Interviewer: The target is a transcriptional regulator from Bacteroidota.

Target sequence: MDRHWNTEKLNKYLSRIDGAIMAGKYNLAVKLAHRCLKQYYASFIKLYDVPLEQLQPDNVRYMAITICRYLNSYFRKCGIPYSERRLMFISLVSNVIFIATMNLYDSRDDYLADKAMATYARENVGSIISYMMRYFS

Starting minibinder: MWKELTEMMEENEEELHIFLKKSSDEKKRRALKILDIMIKMSEEILKKAKSEEEKEEIREFIRVLRKHKEIVRSYF

Modelled complex:
Amino acid sequence: MDRHWNTEKLNKYLSRIDGAIMAGKYNLAVKLAHRCLKQYYASFIKLYDVPLEQLQPDNVRYMAITICRYLNSYFRKCGIPYSERRLMFISLVSNVIFIATMNLYDSRDDYLADKAMATYARENVGSIISYMMRYFS
Amino acid sequence: MWKELTEMMEENEEELHIFLKKSSDEKKRRALKILDIMIKMSEEILKKAKSEEEKEEIREFIRVLRKHKEIVRSYF
Repeated sequence: MDRHWNTEKLNKYLSRIDGAIMAGKYNLAVKLAHRCLKQYYASFIKLYDVPLEQLQPDNVRYMAITICRYLNSYFRKCGIPYSERRLMFISLVSNVIFIATMNLYDSRDDYLADKAMATYARENVGSIISYMMRYFS
Repeated sequence: MWKELTEMMEENEEELHIFLKKSSDEKKRRALKILDIMIKMSEEILKKAKSEEEKEEIREFIRVLRKHKEIVRSYF
């Protein structure tokens, strides 16, 4: 029974992002990364009943900061040492910043992601979701 | 948002010190690289911020990121 995202679903998204990068379609790669994060975060919030102050569907930034806050508190309360949670914590914080950056340019025709931004987006998506799946399976 | 990020970074500062005491130079270099990316992205958002209140919150977050960067440097 599928209760959450799995490796196959993640790999499908990553393959699509990688294909966009190989084709030089960097704006598409970043858009796919954003969509991937949105779908995963919505699934995670629902499955683990993450507390929300208000319902904001389609607001990926709100989902990202909510999850970042929830997991930081959860791991600290569980006493998980920083050496084990550091990469996930830093990835979650950087992802909030990344999403905020993308929202500045989301409605603009002149937004042009370069290869570096698209590559960062791809690695960020892979790292965050892989880390979360290891701890929340 | 920015105040929450700042608070979370500050909450993890003591544990960062403990981690760095046992970290390889490679792990420290990777930490610096990630912090640099975060600072650069935050500076771009600061340029586009609409209110002085938001600008001040972003400046404070950048200050905390730079503090973490200097902490990492101190363990080389």

Designer: Every structure and binding outcome here is a computed prediction, with nothing measured experimentally.

Interviewer: Tighter or looser after replacing the binder's E with K at position 11, I with G at 34 and I with P at 37?

Designer: Tighter, the prediction says, so this candidate becomes the parent. The contacts don't readily explain it. Position 11 loses hydrogen bonds to the target's N72 and R76, G34 leaves target I90, and P37 still meets target Y120. Elsewhere, binder W2 gains target A100, while binder N12 and L16 reach target R86.

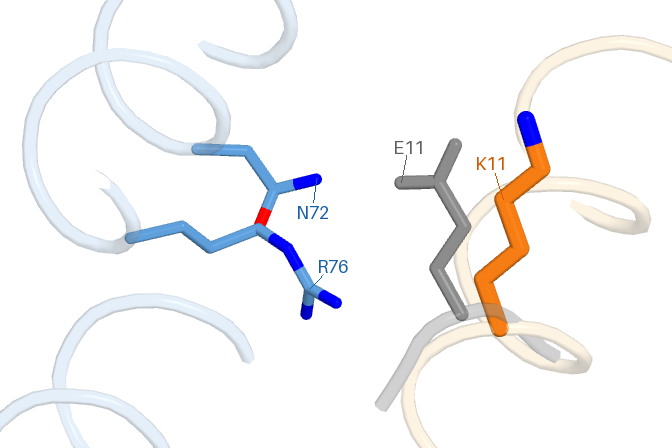
E to K at 11 beside N72 and R76, with the old side chain gray, the new one orange and target residues blue. Dashes in these pictures mark polar contacts in a single prediction; only those that persist from model to model count as bonds in the text.

Interviewer: Classify N to R at 12, F to R at 19 and S to A at 42: enhancing, neutral or detrimental?

Designer: Strongly detrimental in the prediction, with no reliable placement on the target. The parent's N12 and F19 both contact target R86, so arginines there may be repelled.

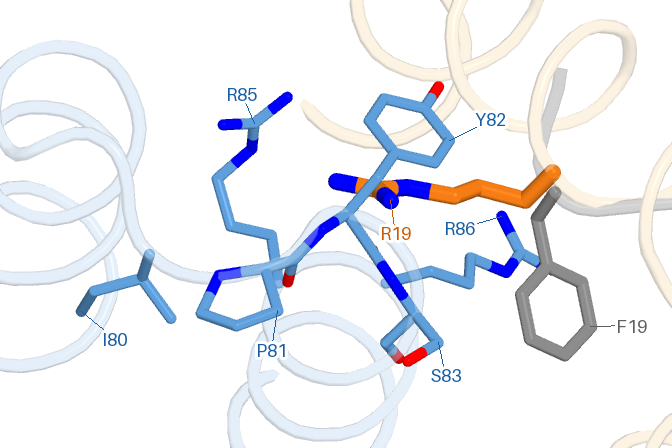
F to R at 19, overlaid on the parent's pose, near target Y82, S83, R85 and R86.

Interviewer: True or false: M to Q at 1, E to W at 4 and L to D at 16 weaken binding.

Designer: True, predicted binding drops sharply and the pose is uncertain. Losing binder E4's salt bridge to target R69 could matter, as could losing M1's nonpolar contact with target V96.

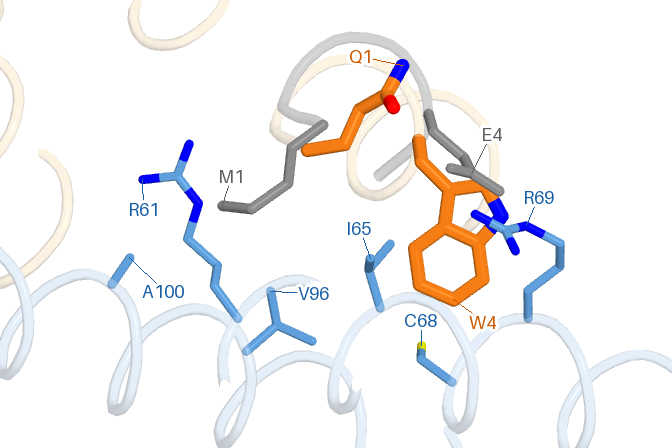
M to Q at 1 and E to W at 4, overlaid on the parent's pose, near target R61, R69 and V96.

Interviewer: Tighter or looser with L to V at 16, I to L at 18 and K to W at 48?

Designer: Neither, really, as modelled, so the parent stays. V16 trades target R86 for Y82, which position 18 releases. W48 keeps target L104 and lies against R108, removing a like-charge pairing without an overall gain.

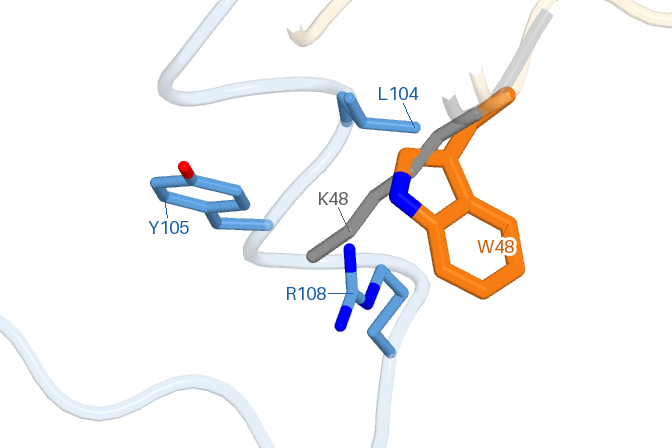
K to W at 48 beside target L104, Y105 and R108.

Interviewer: How would you classify M to F at 9, I to E at 18 and E to P at 44?

Designer: Neutral in the prediction, and not kept. F9 covers the same target residues as methionine, F89, I90 and V93, suggesting this greasy patch accepts either. E18 leaves target Y82, and position 44 remains peripheral.

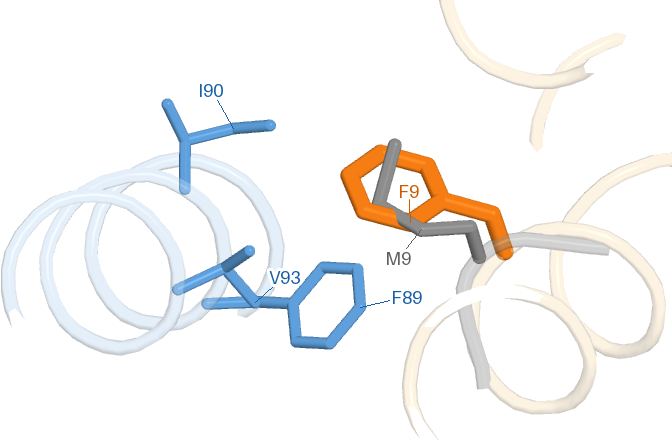
M to F at 9 beside target F89, I90 and V93.

Interviewer: True or false: P to K at 37, S to E at 42 and K to R at 48 loosen binding.

Designer: True, predicted binding is far weaker, without a trustworthy pose. Position 48 stays positive near target R108, while the other replacements may bring charges against target Y120 and I97.

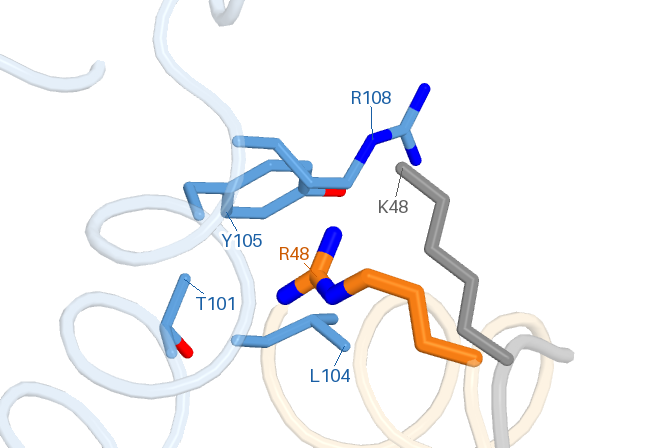
K to R at 48, overlaid on the parent's pose, near target L104 and R108.

Interviewer: Tighter or looser after M to K at 41, E to L at 44 and K to E at 48?

Designer: Tighter, as predicted, making this the new parent. Where lysine faced a like charge, E48 forms a salt bridge with target R108 and a hydrogen bond to Y111. L44 settles against target L104, while K41 keeps Y120 but gives up I97, F98 and M117. The charge reversal is an appealing explanation, though it isn't tested alone.

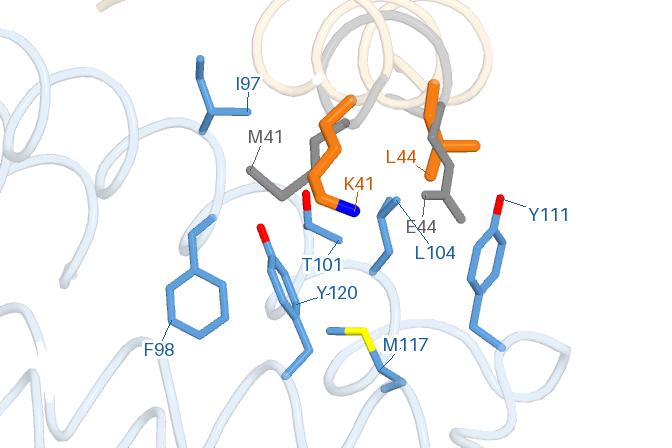
M to K at 41 and E to L at 44, near target I97, L104 and Y120.

Interviewer: Enhancing, neutral or detrimental: N to M at 12, E to D at 15 and L to I at 16?

Designer: Severely detrimental by prediction, with no dependable pose. The parent's N12 hydrogen-bonds to target N72, R76 and R85, and E15 pairs with both arginines. Methionine lacks that polar amide, and the shorter aspartate may not reach.

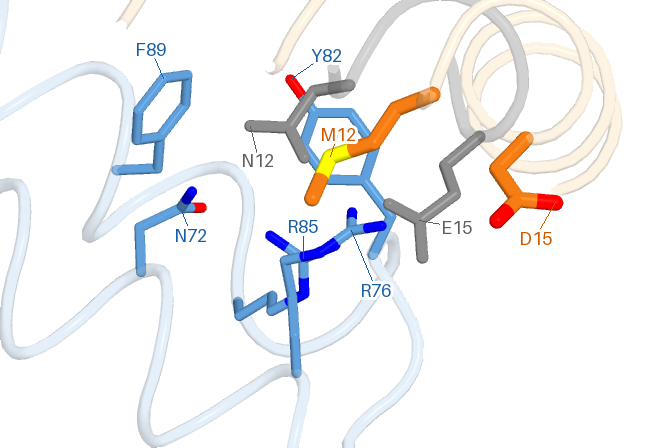
N to M at 12 and E to D at 15, overlaid on the parent's pose, near target N72, R76 and R85.

Interviewer: True or false: M to D at 38, I to V at 45 and K to Q at 69 weaken binding.

Designer: True, greatly so in the model, which cannot place the binder with confidence. The parent's M38 lies across target I90, V93, S94 and I97, where burying an acid is probably costly. V45 also offers less bulk toward target I97 and A100.

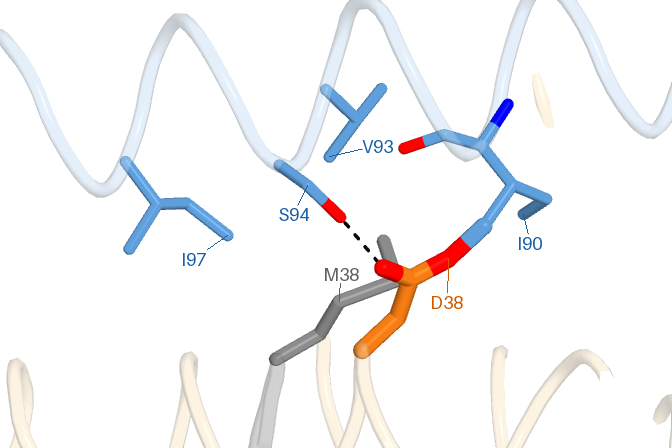
M to D at 38 with target I90, V93, S94 and I97.

Interviewer: Tighter or looser with M to W at 8, K to F at 41 and F to L at 61?

Designer: Much looser, by prediction. F41 gains target F98, T101 and M117, but W8 loses target R69, L61 loses target V93, and binder N12 no longer bonds to target N72 or R76. Added nonpolar contact apparently cannot offset those losses.

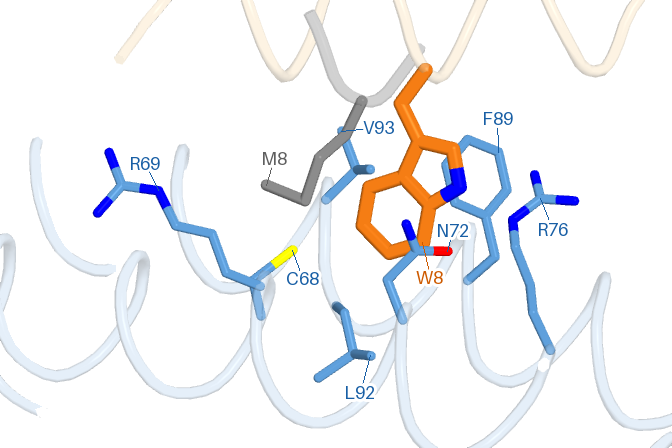
M to W at 8 near target C68, R69, N72 and F89.

Interviewer: Classify L to I at 5, L to E at 16 and E to I at 48.

Designer: Strongly detrimental, the model says, and the binder shifts. I5 keeps target I65 and V96, and E16 gains a salt bridge with target R86. However, I48 loses the polar links to target R108 and Y111, which may outweigh that gain.

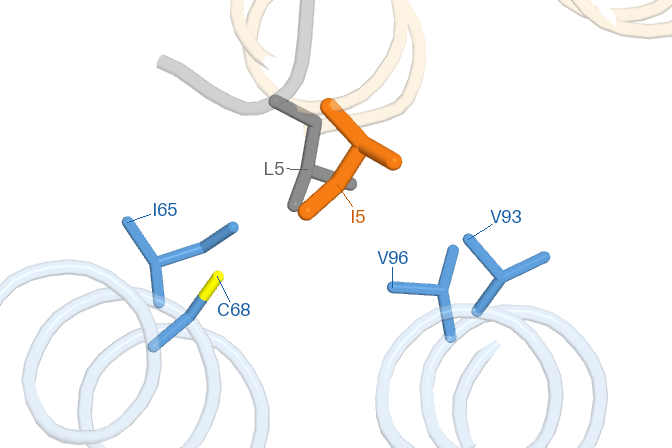
L to I at 5 beside target I65 and V96.

Interviewer: True or false: N to S at 12, A to F at 31 and E to K at 48 reduce affinity.

Designer: True, predicted affinity falls steeply and no clear pose emerges. Serine may be too short for N12's hydrogen bonds, and K48 restores a positive charge where the parent pairs with target R108.

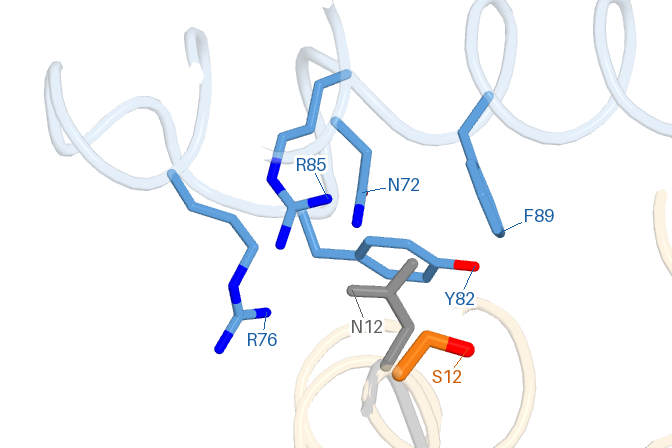
N to S at 12, overlaid on the parent's pose, near target N72, R76 and R85.

Interviewer: Tighter or looser after L to F at 5, N to S at 12 and L to I at 16?

Designer: Far looser in the prediction, with an unreliable pose. Besides disturbing position 12 again, this puts a ring where leucine fits against target I65 and V96, possibly crowding them.

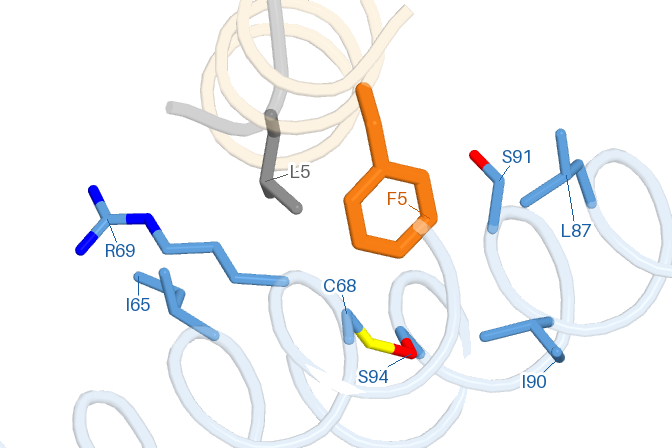
L to F at 5, with target residues including I65, C68 and I90.

Interviewer: Which class for M to A at 8, E to K at 48 and S to K at 74?

Designer: Heavily detrimental, as computed, and the placement is doubtful. Alanine probably cannot fill M8's space against target C68, R69 and F89, and position 48 loses its acid. Binder S74 has no lasting target contact to lose.

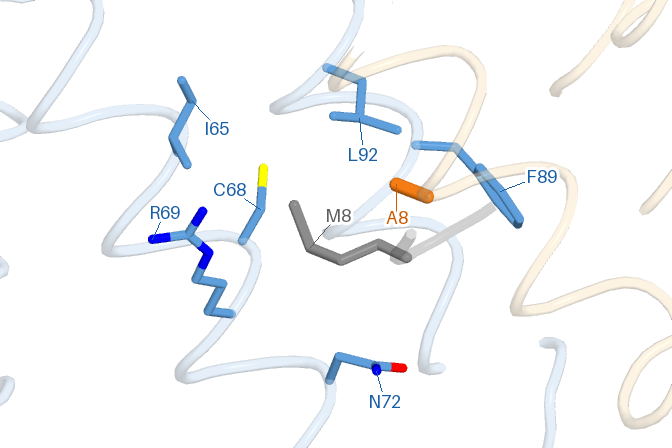
M to A at 8 with target C68, R69 and F89.

Interviewer: True or false: L to Y at 16, S to L at 42 and L to F at 44 weaken binding.

Designer: False; predicted binding is roughly equal, and the parent stays. Y16 keeps target Y82, L42 meets I97, and F44 adds Y111 alongside L104. Binder M9 and M38 both lose target I90, perhaps cancelling the gains.

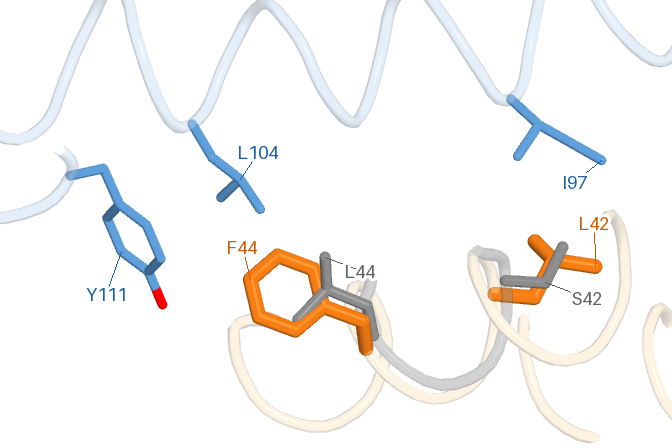
L to F at 44 and S to L at 42 beside target I97, L104 and Y111.

Interviewer: Tighter or looser with L to S at 5, F to V at 19 and M to L at 38?

Designer: Much looser, the model predicts, without a settled pose. S5 offers little to target I65 and V96, and V19 lacks the ring that covers target Y82, S83 and R86. Whether leucine alone would suit position 38 remains open.

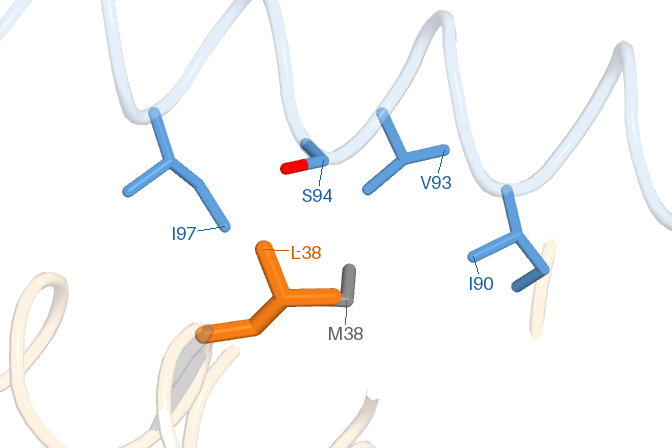
M to L at 38, overlaid on the parent's pose, near target I90, V93, S94 and I97.

Interviewer: Classify L to S at 5, M to A at 9 and E to N at 54.

Designer: Very detrimental in the prediction, with no credible pose. Shrinking L5 and M9 probably leaves gaps over target I65, V96, F89 and I90, while N54 lacks the charge for E54's salt bridge to target R61.

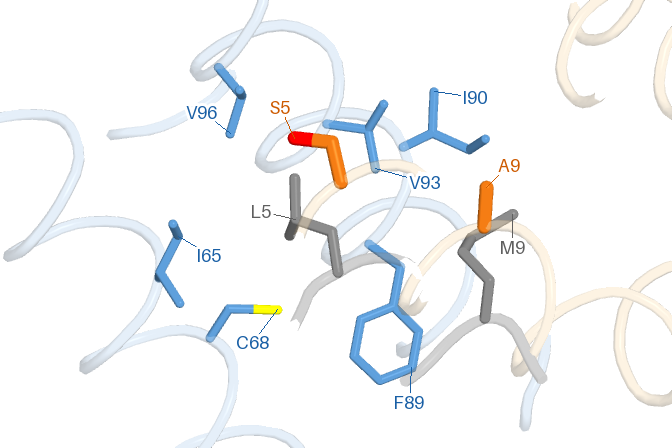
L to S at 5 and M to A at 9, with target I65, F89, I90 and V96.

Interviewer: True or false: E to K at 4, L to A at 5 and E to Y at 48 loosen binding.

Designer: True, by a large predicted margin, and the pose is unresolved. The acids pairing with target R69 and R108 disappear and position 5 shrinks, so the blame could be shared.

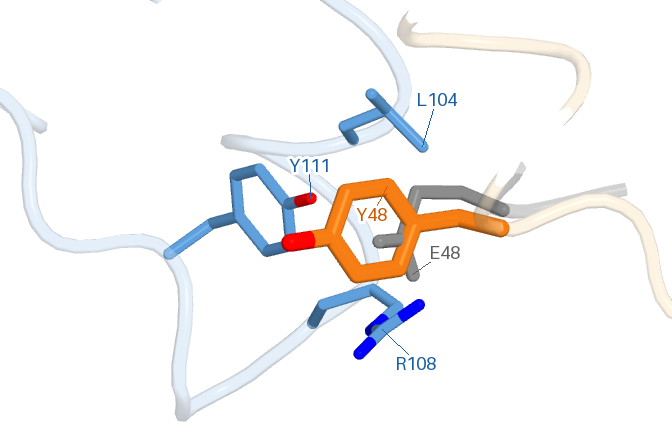
E to Y at 48, overlaid on the parent's pose, near target L104, R108 and Y111.

Interviewer: Which design comes out best?

Designer: The parent carrying K11, G34, P37, K41, L44 and E48. It has a confidently modelled interface and is predicted to bind far better than the starting design.

Its sequence: MWKELTEMMEKNEEELHIFLKKSSDEKKRRALKGLDPMIKKSELILKEAKSEEEKEEIREFIRVLRKHKEIVRSYF

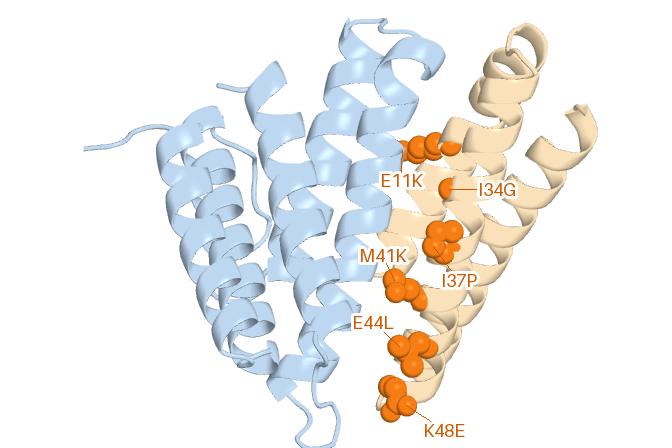
The final complex, with the target pale blue, the binder pale orange and side chains that differ from the start as orange spheres.

Interviewer: What does this target want from a binder?

Designer: The predictions favor nonpolar side chains along the target's hydrophobic stretch from I65 and F89 to L104, supplied by binder L5, M8, M9, M38, I45 and F61, with F19 against target Y82. Around these, they favor acids facing target arginines: E4 with R69, E15 with R76 and R85, E48 with R108, and E54 with R61. Binder N12 adds hydrogen bonds to target N72, R76 and R85.

There appears to be room for phenylalanine at binder positions 9 and 44, and valine or tyrosine at 16. The predictions disfavor candidates that replace L5, M8 or N12, bury a charge at 38, or remove those acids. Because the replacements come in groups, each position's preference remains an inference.